# Editing a minibinder against a cyanobacterial Apple domain protein

The target is an Apple domain-containing protein from Cyanophyceae.

Target sequence: MQYLKNSFTVYGLALGIFSLTSTVALSSPRFIIDFNTDRIGLDYRNFNTNSMESCLRACATENQCRAFTYVPPFAQPGTPNAEGICWLKDRVPEASNNPGGMISGIKQ

Starting binder sequence: MKRPYIEVTDDGIIVEFPNSPGGPKVIIPFAKNFGNEPKKTLKKIEKERKKMNPEDKAILDRLIKLFLKDRQ

Co-folded model of the target and the binder:
């Protein structure tokens, strides 16, 4: 505690700021990606898109989004979809295996 | 297949490969930033792809299909 008396202490505080700045909570949204995975339910909205980019960016931008499932064109089993579908979820549903190529992402 | 992590930035995604911890990350730009040089971007990605183990290479190929080929 007695190291606080000199200008070297001020430099130590500046270096100590490294831990605050290096752990900045402002990091870009991160996702874990699960291929061939559906996550059924808990949707708050959906939209058609042939671009996984649009689905991913929507979930990244919307604070309520916790997970997404992207259904590429023709990937829905049984009743193939002509256009891709983005399902945005406000919680993380249970994973289910989907060999048809649905992609799920979990926001970290 | 192990689960890749992606970080979403203003300009694109940064892919972290699960079978190469501490290894190089690959950047896939968004459509708005594919820009005037799409072949240069693809060449950069291919250069990194050639160095990858088979499992990470498969992950990258799947992501390329989902993010890049839908723009062609």
């Amino acid at each position: 505690m007695q190291y606080l008396k000199n200008s070297f202490t001020v430099y130590g505080l500046a270096l100590g700021i490294f831990s605050l700045t290096s752990t900045v909570a402002l990091s870009s949204p991160r996702f874990i990606i699960d291929f061939n995975t559906d996550r059924i339910g808990l949707d708050y909205r959906n939209f058609n898109t042939n671009s996984m980019e649009s689905c991913l960016r929507a979930c990244a931008t919307e604070n309520q989004c916790r997970a997404f499932t992207y259904v590429p064109p023709f990937a829905q089993p049984g009743t193939p979809n002509a256009e891709g579908i983005c399902w945005l979820k406000d919680r993380v549903p249970e994973a289910s295996n989907n060999p048809g190529g649905m992609i799920s992402g979990i926001k970290q | 297949m192990k689960r890749p992590y992606i970080e979403v930035t203003d300009d694109g995604i940064i892919v972290e490969f699960p079978n190469s911890p501490g290894g190089p990350k690959v950047i896939i730009p968004f459509a708005k930033n594919f820009g005037n040089e799409p072949k240069k971007t693809l060449k950069k990605i291919e250069k990194e792809r050639k160095k990858m183990n088979p499992e990470d290479k498969a992950i990258l190929d799947r992501l390329i299909k989902l993010f890049l080929k839908d723009r062609q």

All structures and binding changes here are computed predictions, untested by experiment.

## Round 1

Changing binder isoleucine 59 to methionine and arginine 71 to proline lowers predicted affinity. Met59, on the third helix, still touches target Phe35, but proline has no charge to sustain Arg71's salt bridge with target Glu53. Binder Ile6 also loses target Leu56. Either loss could contribute, and the starting design remains the parent.

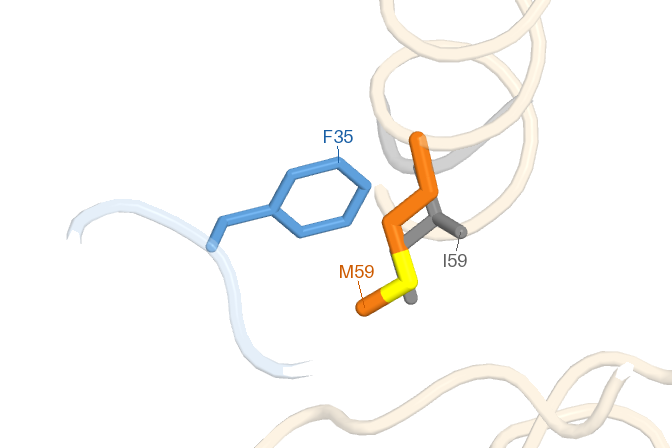
Isoleucine 59 to methionine beside target Phe35, with the old side chain gray, the new one orange and the target blue. The close-ups each come from a single predicted structure, whose polar contacts are dashed; the text follows the consensus of the predictions, so the two can differ.

## Round 2

With tyrosine 5 to histidine, alanine 31 to leucine, arginine 62 to isoleucine and phenylalanine 67 to tyrosine, computed binding goes down sharply. His5 keeps target Ile32, Leu31 adds contact with target Glu53, and Ile62 drops the hydrogen bond to target Asn36. On the third helix, Tyr67 hydrogen-bonds to Glu53 but leaves target Met52 and Leu56. Giving up that nonpolar packing may be costly. The parent stays.

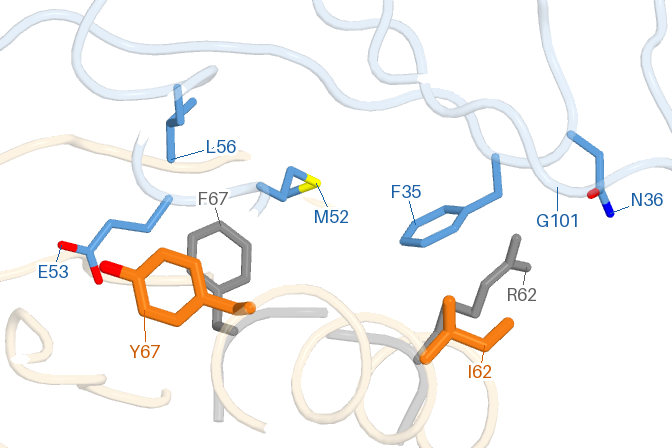
Phenylalanine 67 to tyrosine and arginine 62 to isoleucine, with target Phe35, Asn36, Met52, Glu53 and Leu56.

## Round 3

The design with isoleucine 59 to methionine and arginine 62 to threonine ranks lower. Both helix positions still meet target Phe35, but the short threonine no longer hydrogen-bonds to target Asn36. Binder Leu66 gains contacts with target Met52 and Pro72, so the contacts give no clear explanation. Neither edit is kept.

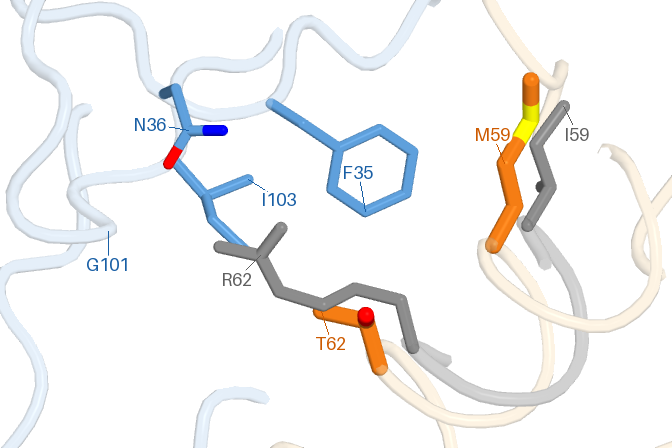
Arginine 62 to threonine and isoleucine 59 to methionine, near target Phe35 and Asn36.

## Round 4

Isoleucine 6 to valine, glutamate 7 to lysine, leucine 63 to glutamine and aspartate 70 to histidine give a large predicted loss. The smaller Val6, in the first strand, loses side-chain contact with target Phe31 and Leu56, while polar Gln63 leaves target Phe35. Lys7 puts a positive charge beside target Arg30. His70 finds new contacts around target Met52, but the binder shifts and its Pro4 detaches. Weakened nonpolar packing is a likely cause, and the parent stands.

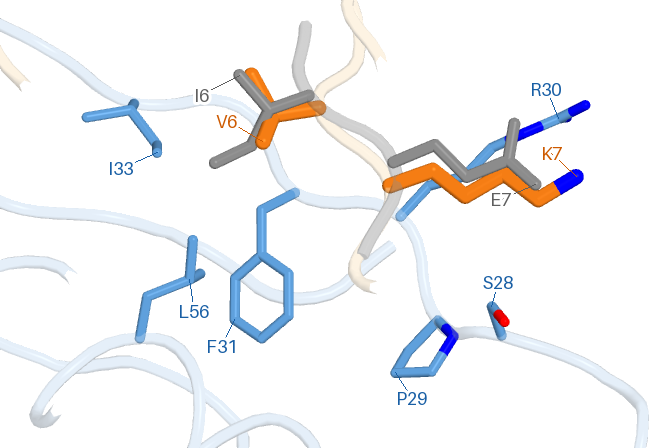
Isoleucine 6 to valine and glutamate 7 to lysine, with target Ser28, Arg30, Phe31, Ile33 and Leu56.

## Round 5

Predicted affinity decreases with valine 8 to isoleucine and leucine 66 to alanine. Ile8 keeps its strand contacts and adds packing against target Pro29. Ala66 gains a backbone hydrogen bond to target Met52 but no longer reaches target Ile103. The shrunken helix side chain may be responsible. Both edits are dropped.

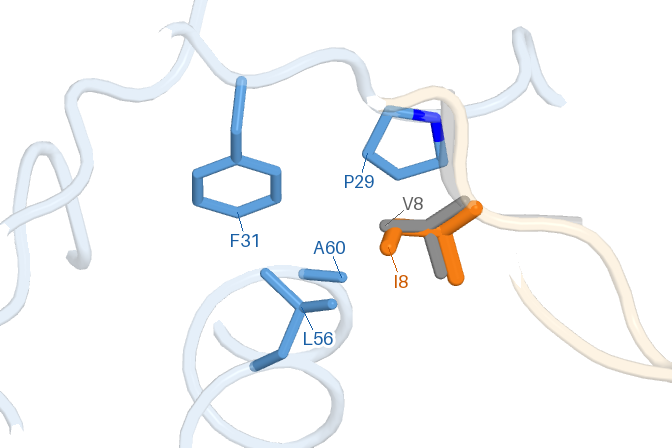
Valine 8 to isoleucine among target Pro29, Phe31, Leu56 and Ala60.

## Round 6

After arginine 3 to leucine, isoleucine 6 to methionine, phenylalanine 30 to tryptophan and arginine 62 to lysine, the design ranks far lower. Leu3 cannot form the salt bridge to target Asp34, and Lys62 loses the hydrogen bond to target Asn36. Trp30 keeps its partners, but Met6 loses packing with target Phe31 and Leu56, and binder Pro4 with target Ile33 and Phe35. The first strand appears to loosen, and the parent is retained.

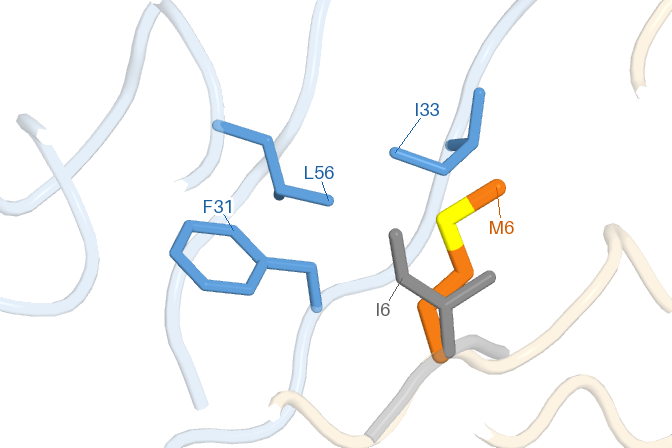
Isoleucine 6 to methionine, with target Phe31, Ile33 and Leu56.

## Round 7

Phenylalanine 30 to methionine and arginine 71 to glutamate make predicted affinity much lower. The Phe30 ring lay against target Glu53 and Arg57, which Met30 only grazes. Reversing the charge at 71 removes the salt bridge to Glu53. New backbone bonds to Arg57 appear, but binder Pro4 and Ile6 lose packing, suggesting that these loop edits disturb the strand too. Neither carries forward.

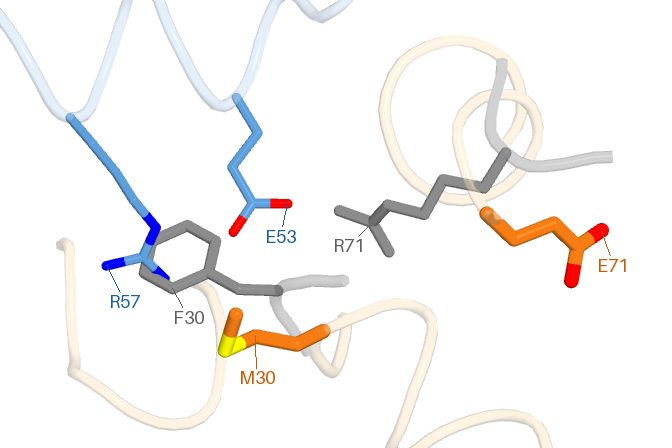
Phenylalanine 30 to methionine and arginine 71 to glutamate, with target Glu53 and Arg57.

## Round 8

Glutamate 16 to leucine and arginine 71 to asparagine leave computed binding about level. Leu16, in the second strand, gives up a salt bridge with target Arg30. Asn71 replaces another with hydrogen bonds to target Ser51 and Glu53. Binder Pro4 loses target Ile33 but keeps Phe35. Neither salt bridge seems essential, and the parent is unchanged.

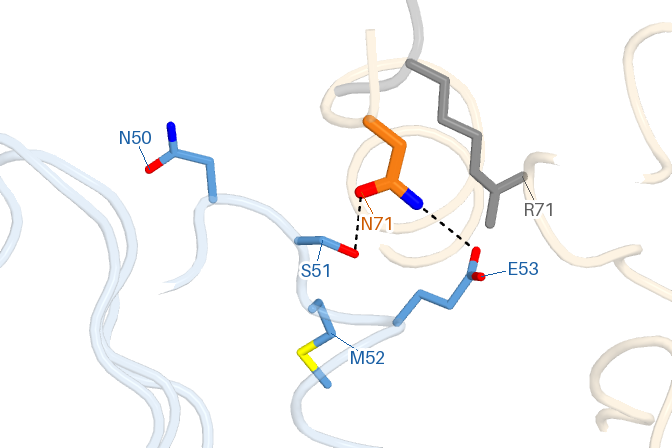
Arginine 71 to asparagine near target Ser51 and Glu53.

## Round 9

With lysine 2 to asparagine and arginine 62 to threonine, predicted affinity increases. Lys2 had no lasting contact, whereas Asn2 brushes target Ile33 and Phe35. Thr62 stays against Phe35 without the hydrogen bond to target Asn36, so that bond looks dispensable. The same threonine accompanied a loss in round 3, hinting that the other edit matters, though the contacts explain little. This design becomes the parent.

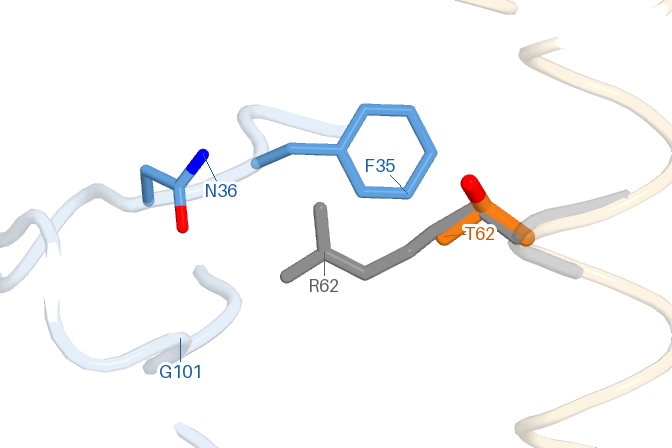
Arginine 62 to threonine beside target Phe35 and Asn36.

## Round 10

Arginine 3 to alanine, valine 8 to isoleucine, phenylalanine 30 to leucine and leucine 66 to glutamine send computed binding far down. The binder cannot be placed reliably, so its new contacts are unknown. The edits remove the charge facing target Asp34, the ring against target Arg57 and a nonpolar partner for target Met52, which together may be too much. The parent stays.

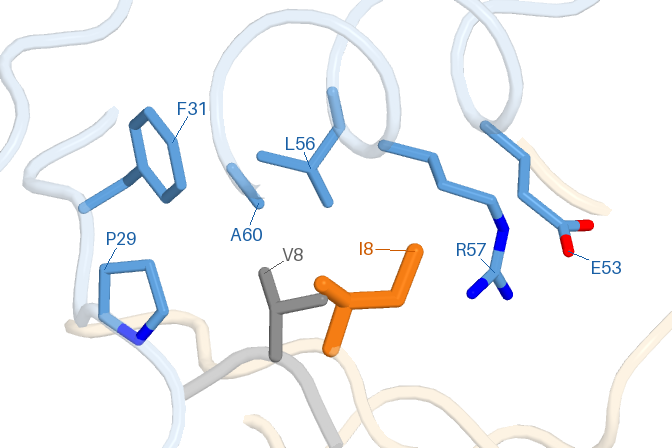
Valine 8 to isoleucine, with target Pro29, Phe31, Leu56 and Ala60.

## Round 11

Proline 4 to valine with arginine 71 to proline yields a predicted loss. Val4 preserves the strand's contacts with target Ile33 and Phe35. Pro71 loses the hydrogen bond that Arg71 makes to target Ser51 in this parent, and the binder settles differently. Proline at 71 also accompanied the loss in round 1, making it the likelier cause. Both edits are set aside.

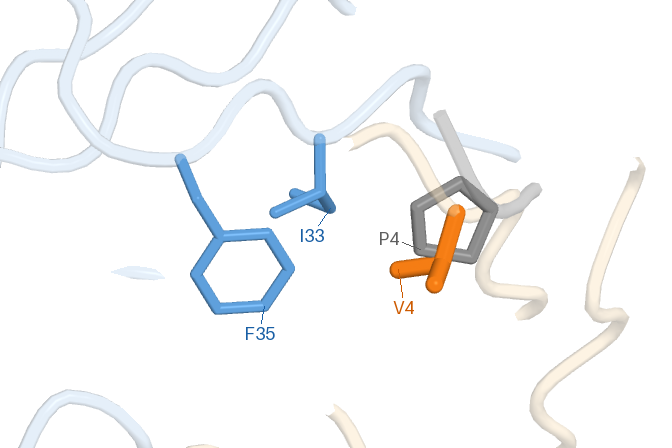
Proline 4 to valine against target Ile33 and Phe35.

## Round 12

Predicted affinity is much lower with asparagine 2 to tyrosine, arginine 3 to isoleucine, isoleucine 6 to tyrosine and aspartate 11 to leucine. Neither Tyr2 nor Leu11 holds a contact, and Ile3 lacks the salt bridge to target Asp34. Tyr6 loses target Leu56, while binder Pro4 comes away from target Ile33 and Phe35. The bulky ring may fit poorly between the paired strands and the target helix. The parent stands.

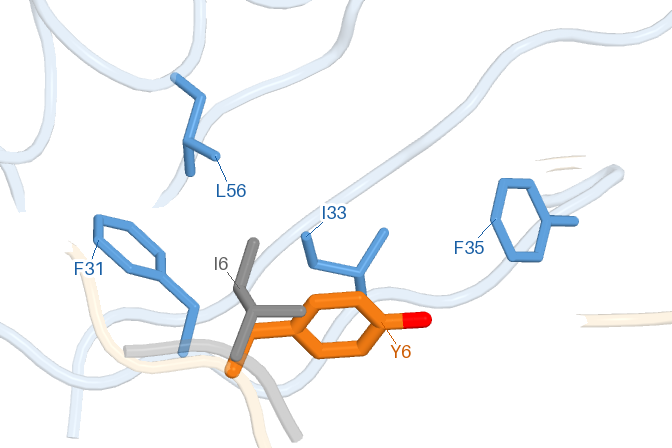
Isoleucine 6 to tyrosine among target Phe31, Ile33, Phe35 and Leu56.

## Round 13

Asparagine 2 to glycine, glutamate 7 to lysine, valine 8 to proline and aspartate 11 to glutamate produce a design that ranks lower. Gly2 and Glu11 make no lasting contact. Lys7 forfeits the parent's salt bridge to target Arg30. Pro8, which has no backbone NH, loses the strand pairing with target Pro29 and the contact with target Ala60. This end of the strand probably suffers, and nothing is kept.

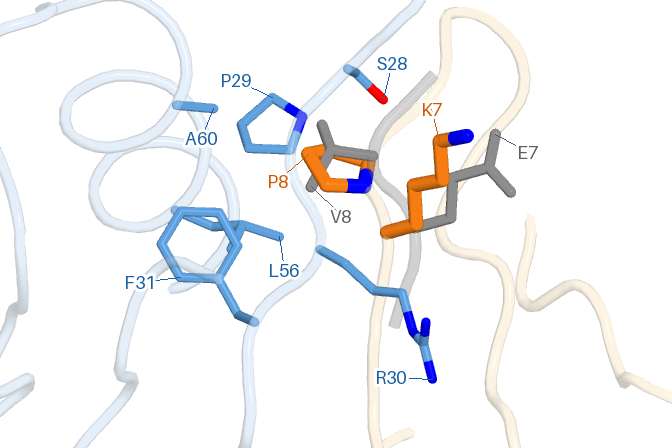
Valine 8 to proline and glutamate 7 to lysine, with target Ser28, Pro29, Arg30, Phe31 and Ala60.

## Round 14

With proline 4 to valine, isoleucine 6 to methionine, threonine 9 to leucine and isoleucine 59 to methionine, computed binding goes up. Val4 and Met59 keep their predecessors' contacts, and Leu9 only skims target Ser28. Met6 loses side-chain contact with target Phe31 but, unlike in round 6, holds target Leu56, which binder Ile13 now joins. Binder Asn2 gains a backbone hydrogen bond to target Phe35.

Longer strand pairing may explain the gain, although that bond also formed in round 11. Val4, Met6 and Met59 have each appeared in losing designs, so no single edit can take the credit. All four enter the new parent.

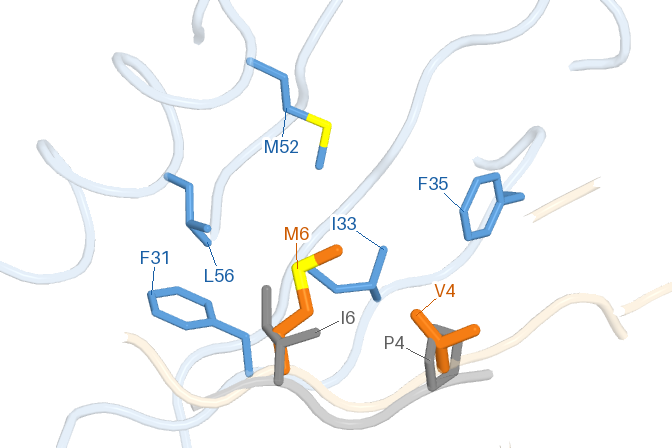
Isoleucine 6 to methionine and proline 4 to valine, with target Phe31, Ile33, Phe35 and Leu56.

## Round 15

Glutamate 7 to serine and leucine 66 to phenylalanine decrease predicted affinity. Phe66 keeps target Met52 and Pro72 and reaches target Ile103, but the short, neutral Ser7 loses the salt bridge and most of its contact with target Arg30. That loss may outweigh the added packing, or the ring may fit less well. The parent stays.

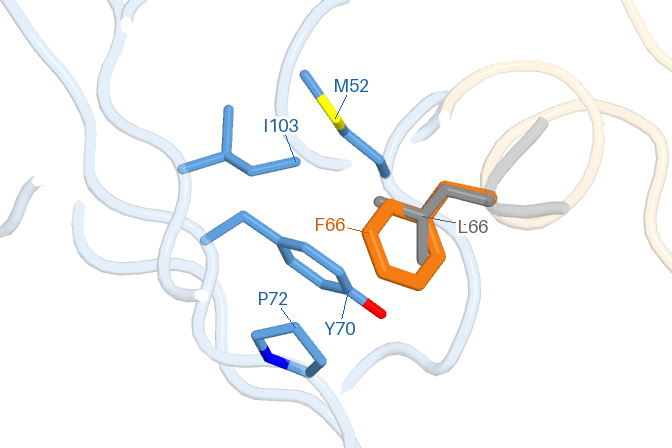
Leucine 66 to phenylalanine among target Met52, Tyr70, Pro72 and Ile103.

## Round 16

A large predicted loss follows arginine 3 to leucine, isoleucine 13 to valine, leucine 63 to tyrosine and phenylalanine 67 to arginine. Val13 keeps target Leu56, but Leu3 loses the salt bridge to target Asp34 and Tyr63 moves from target Phe35 to Met52. Arg67 pairs with target Glu53 while abandoning Met52 and Leu56. The new salt bridge evidently cannot offset these losses, and the edits are discarded.

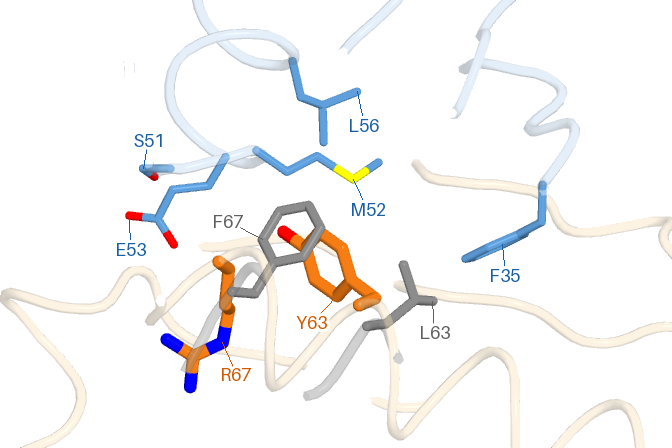
Phenylalanine 67 to arginine and leucine 63 to tyrosine, with target Phe35, Met52, Glu53 and Leu56.

## Round 17

Glutamate 7 to arginine, leucine 9 to alanine, phenylalanine 30 to aspartate and phenylalanine 67 to glutamate leave predicted affinity roughly unchanged. Arg7 loses the salt bridge to target Arg30, and Asp30 gives up the ring's packing. However, the Ala9 backbone bonds to target Arg57, and Glu67 hydrogen-bonds to target Ser51 and the backbone of Met52 and Glu53, despite Glu53's matching charge. These bonds may compensate, suggesting that neither phenylalanine is indispensable. The parent is retained.

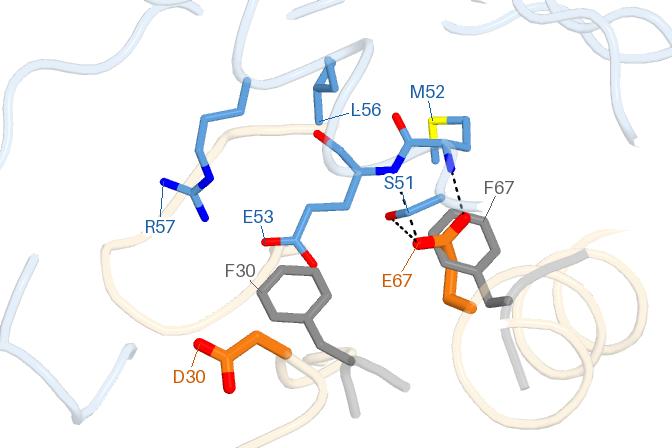
Phenylalanine 67 to glutamate and phenylalanine 30 to aspartate, with target Ser51, Met52, Glu53 and Arg57.

## Round 18

The design with asparagine 33 to glutamate and proline 54 to alanine ranks about the same. These positions, in the binder's first and third helices, have no lasting target contact before or after, which fits the result. The parent stays.

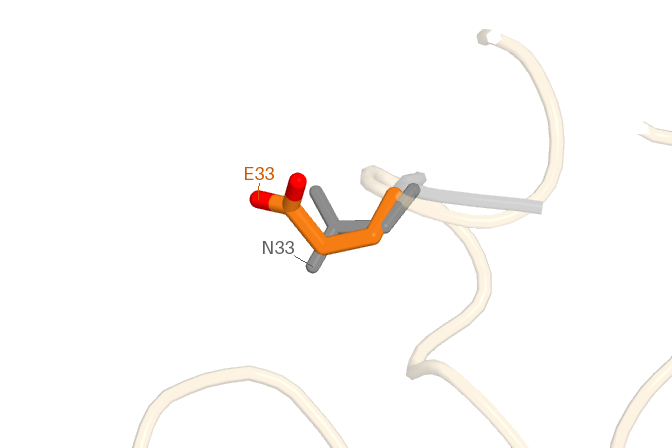
Asparagine 33 to glutamate, with no target residue close enough to draw.

## Round 19

Lysine 47 to alanine and asparagine 53 to threonine make no real difference to computed binding. Both sit off the interface, in the second helix and the loop after it. Binder Glu7 regains a hydrogen bond to target Ser28, to no evident benefit. Neither edit is kept.

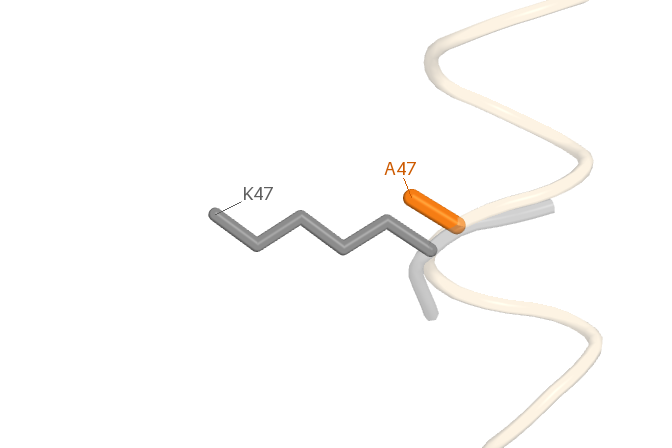
Lysine 47 to alanine, with no target residue close enough to draw.

## The best design and what the target favors

The round 14 design is the best overall. It ranks higher than the start, has a confidently predicted interface, and carries Asn2, Val4, Met6, Leu9, Met59 and Thr62.

Final binder sequence: MNRVYMEVLDDGIIVEFPNSPGGPKVIIPFAKNFGNEPKKTLKKIEKERKKMNPEDKAMLDTLIKLFLKDRQ

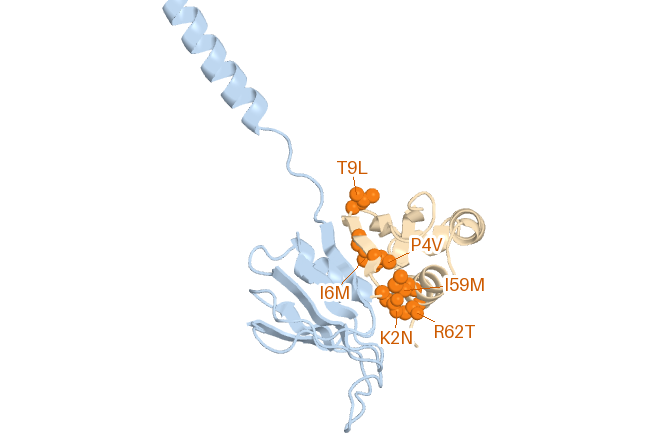
The whole final complex, with the target pale blue, the binder pale orange and side chains that differ from the start as orange spheres.

The predictions favor a binder strand whose positions 2, 4, 6 and 8 pair with the backbone of target Phe35, Ile33, Phe31 and Pro29. Modest nonpolar side chains suit 4, 6 and 8, covering the target's hydrophobic surface from Phe35 to Leu56 and Ala60. On the strand's other face, they favor arginine at 3 for target Asp34, since every design without it fell sharply. Glutamate at 7 suits target Arg30, though less strictly.

On the third helix, the favored side chains are Met59, Thr62 and Leu63 around target Phe35, with Leu66 and Phe67 over target Met52. Binder Phe30 lies against target Glu53 and Arg57. Polar replacements at 30 and 67 broke even in a design that also formed new hydrogen bonds.

The predictions discourage proline at 8 or 71, tyrosine at 6, shrinking Leu66, replacing Leu63 with a polar or bulky residue, and anything that pulls position 4 off target Phe35. Because the edits came in groups, these preferences are inferences about combinations.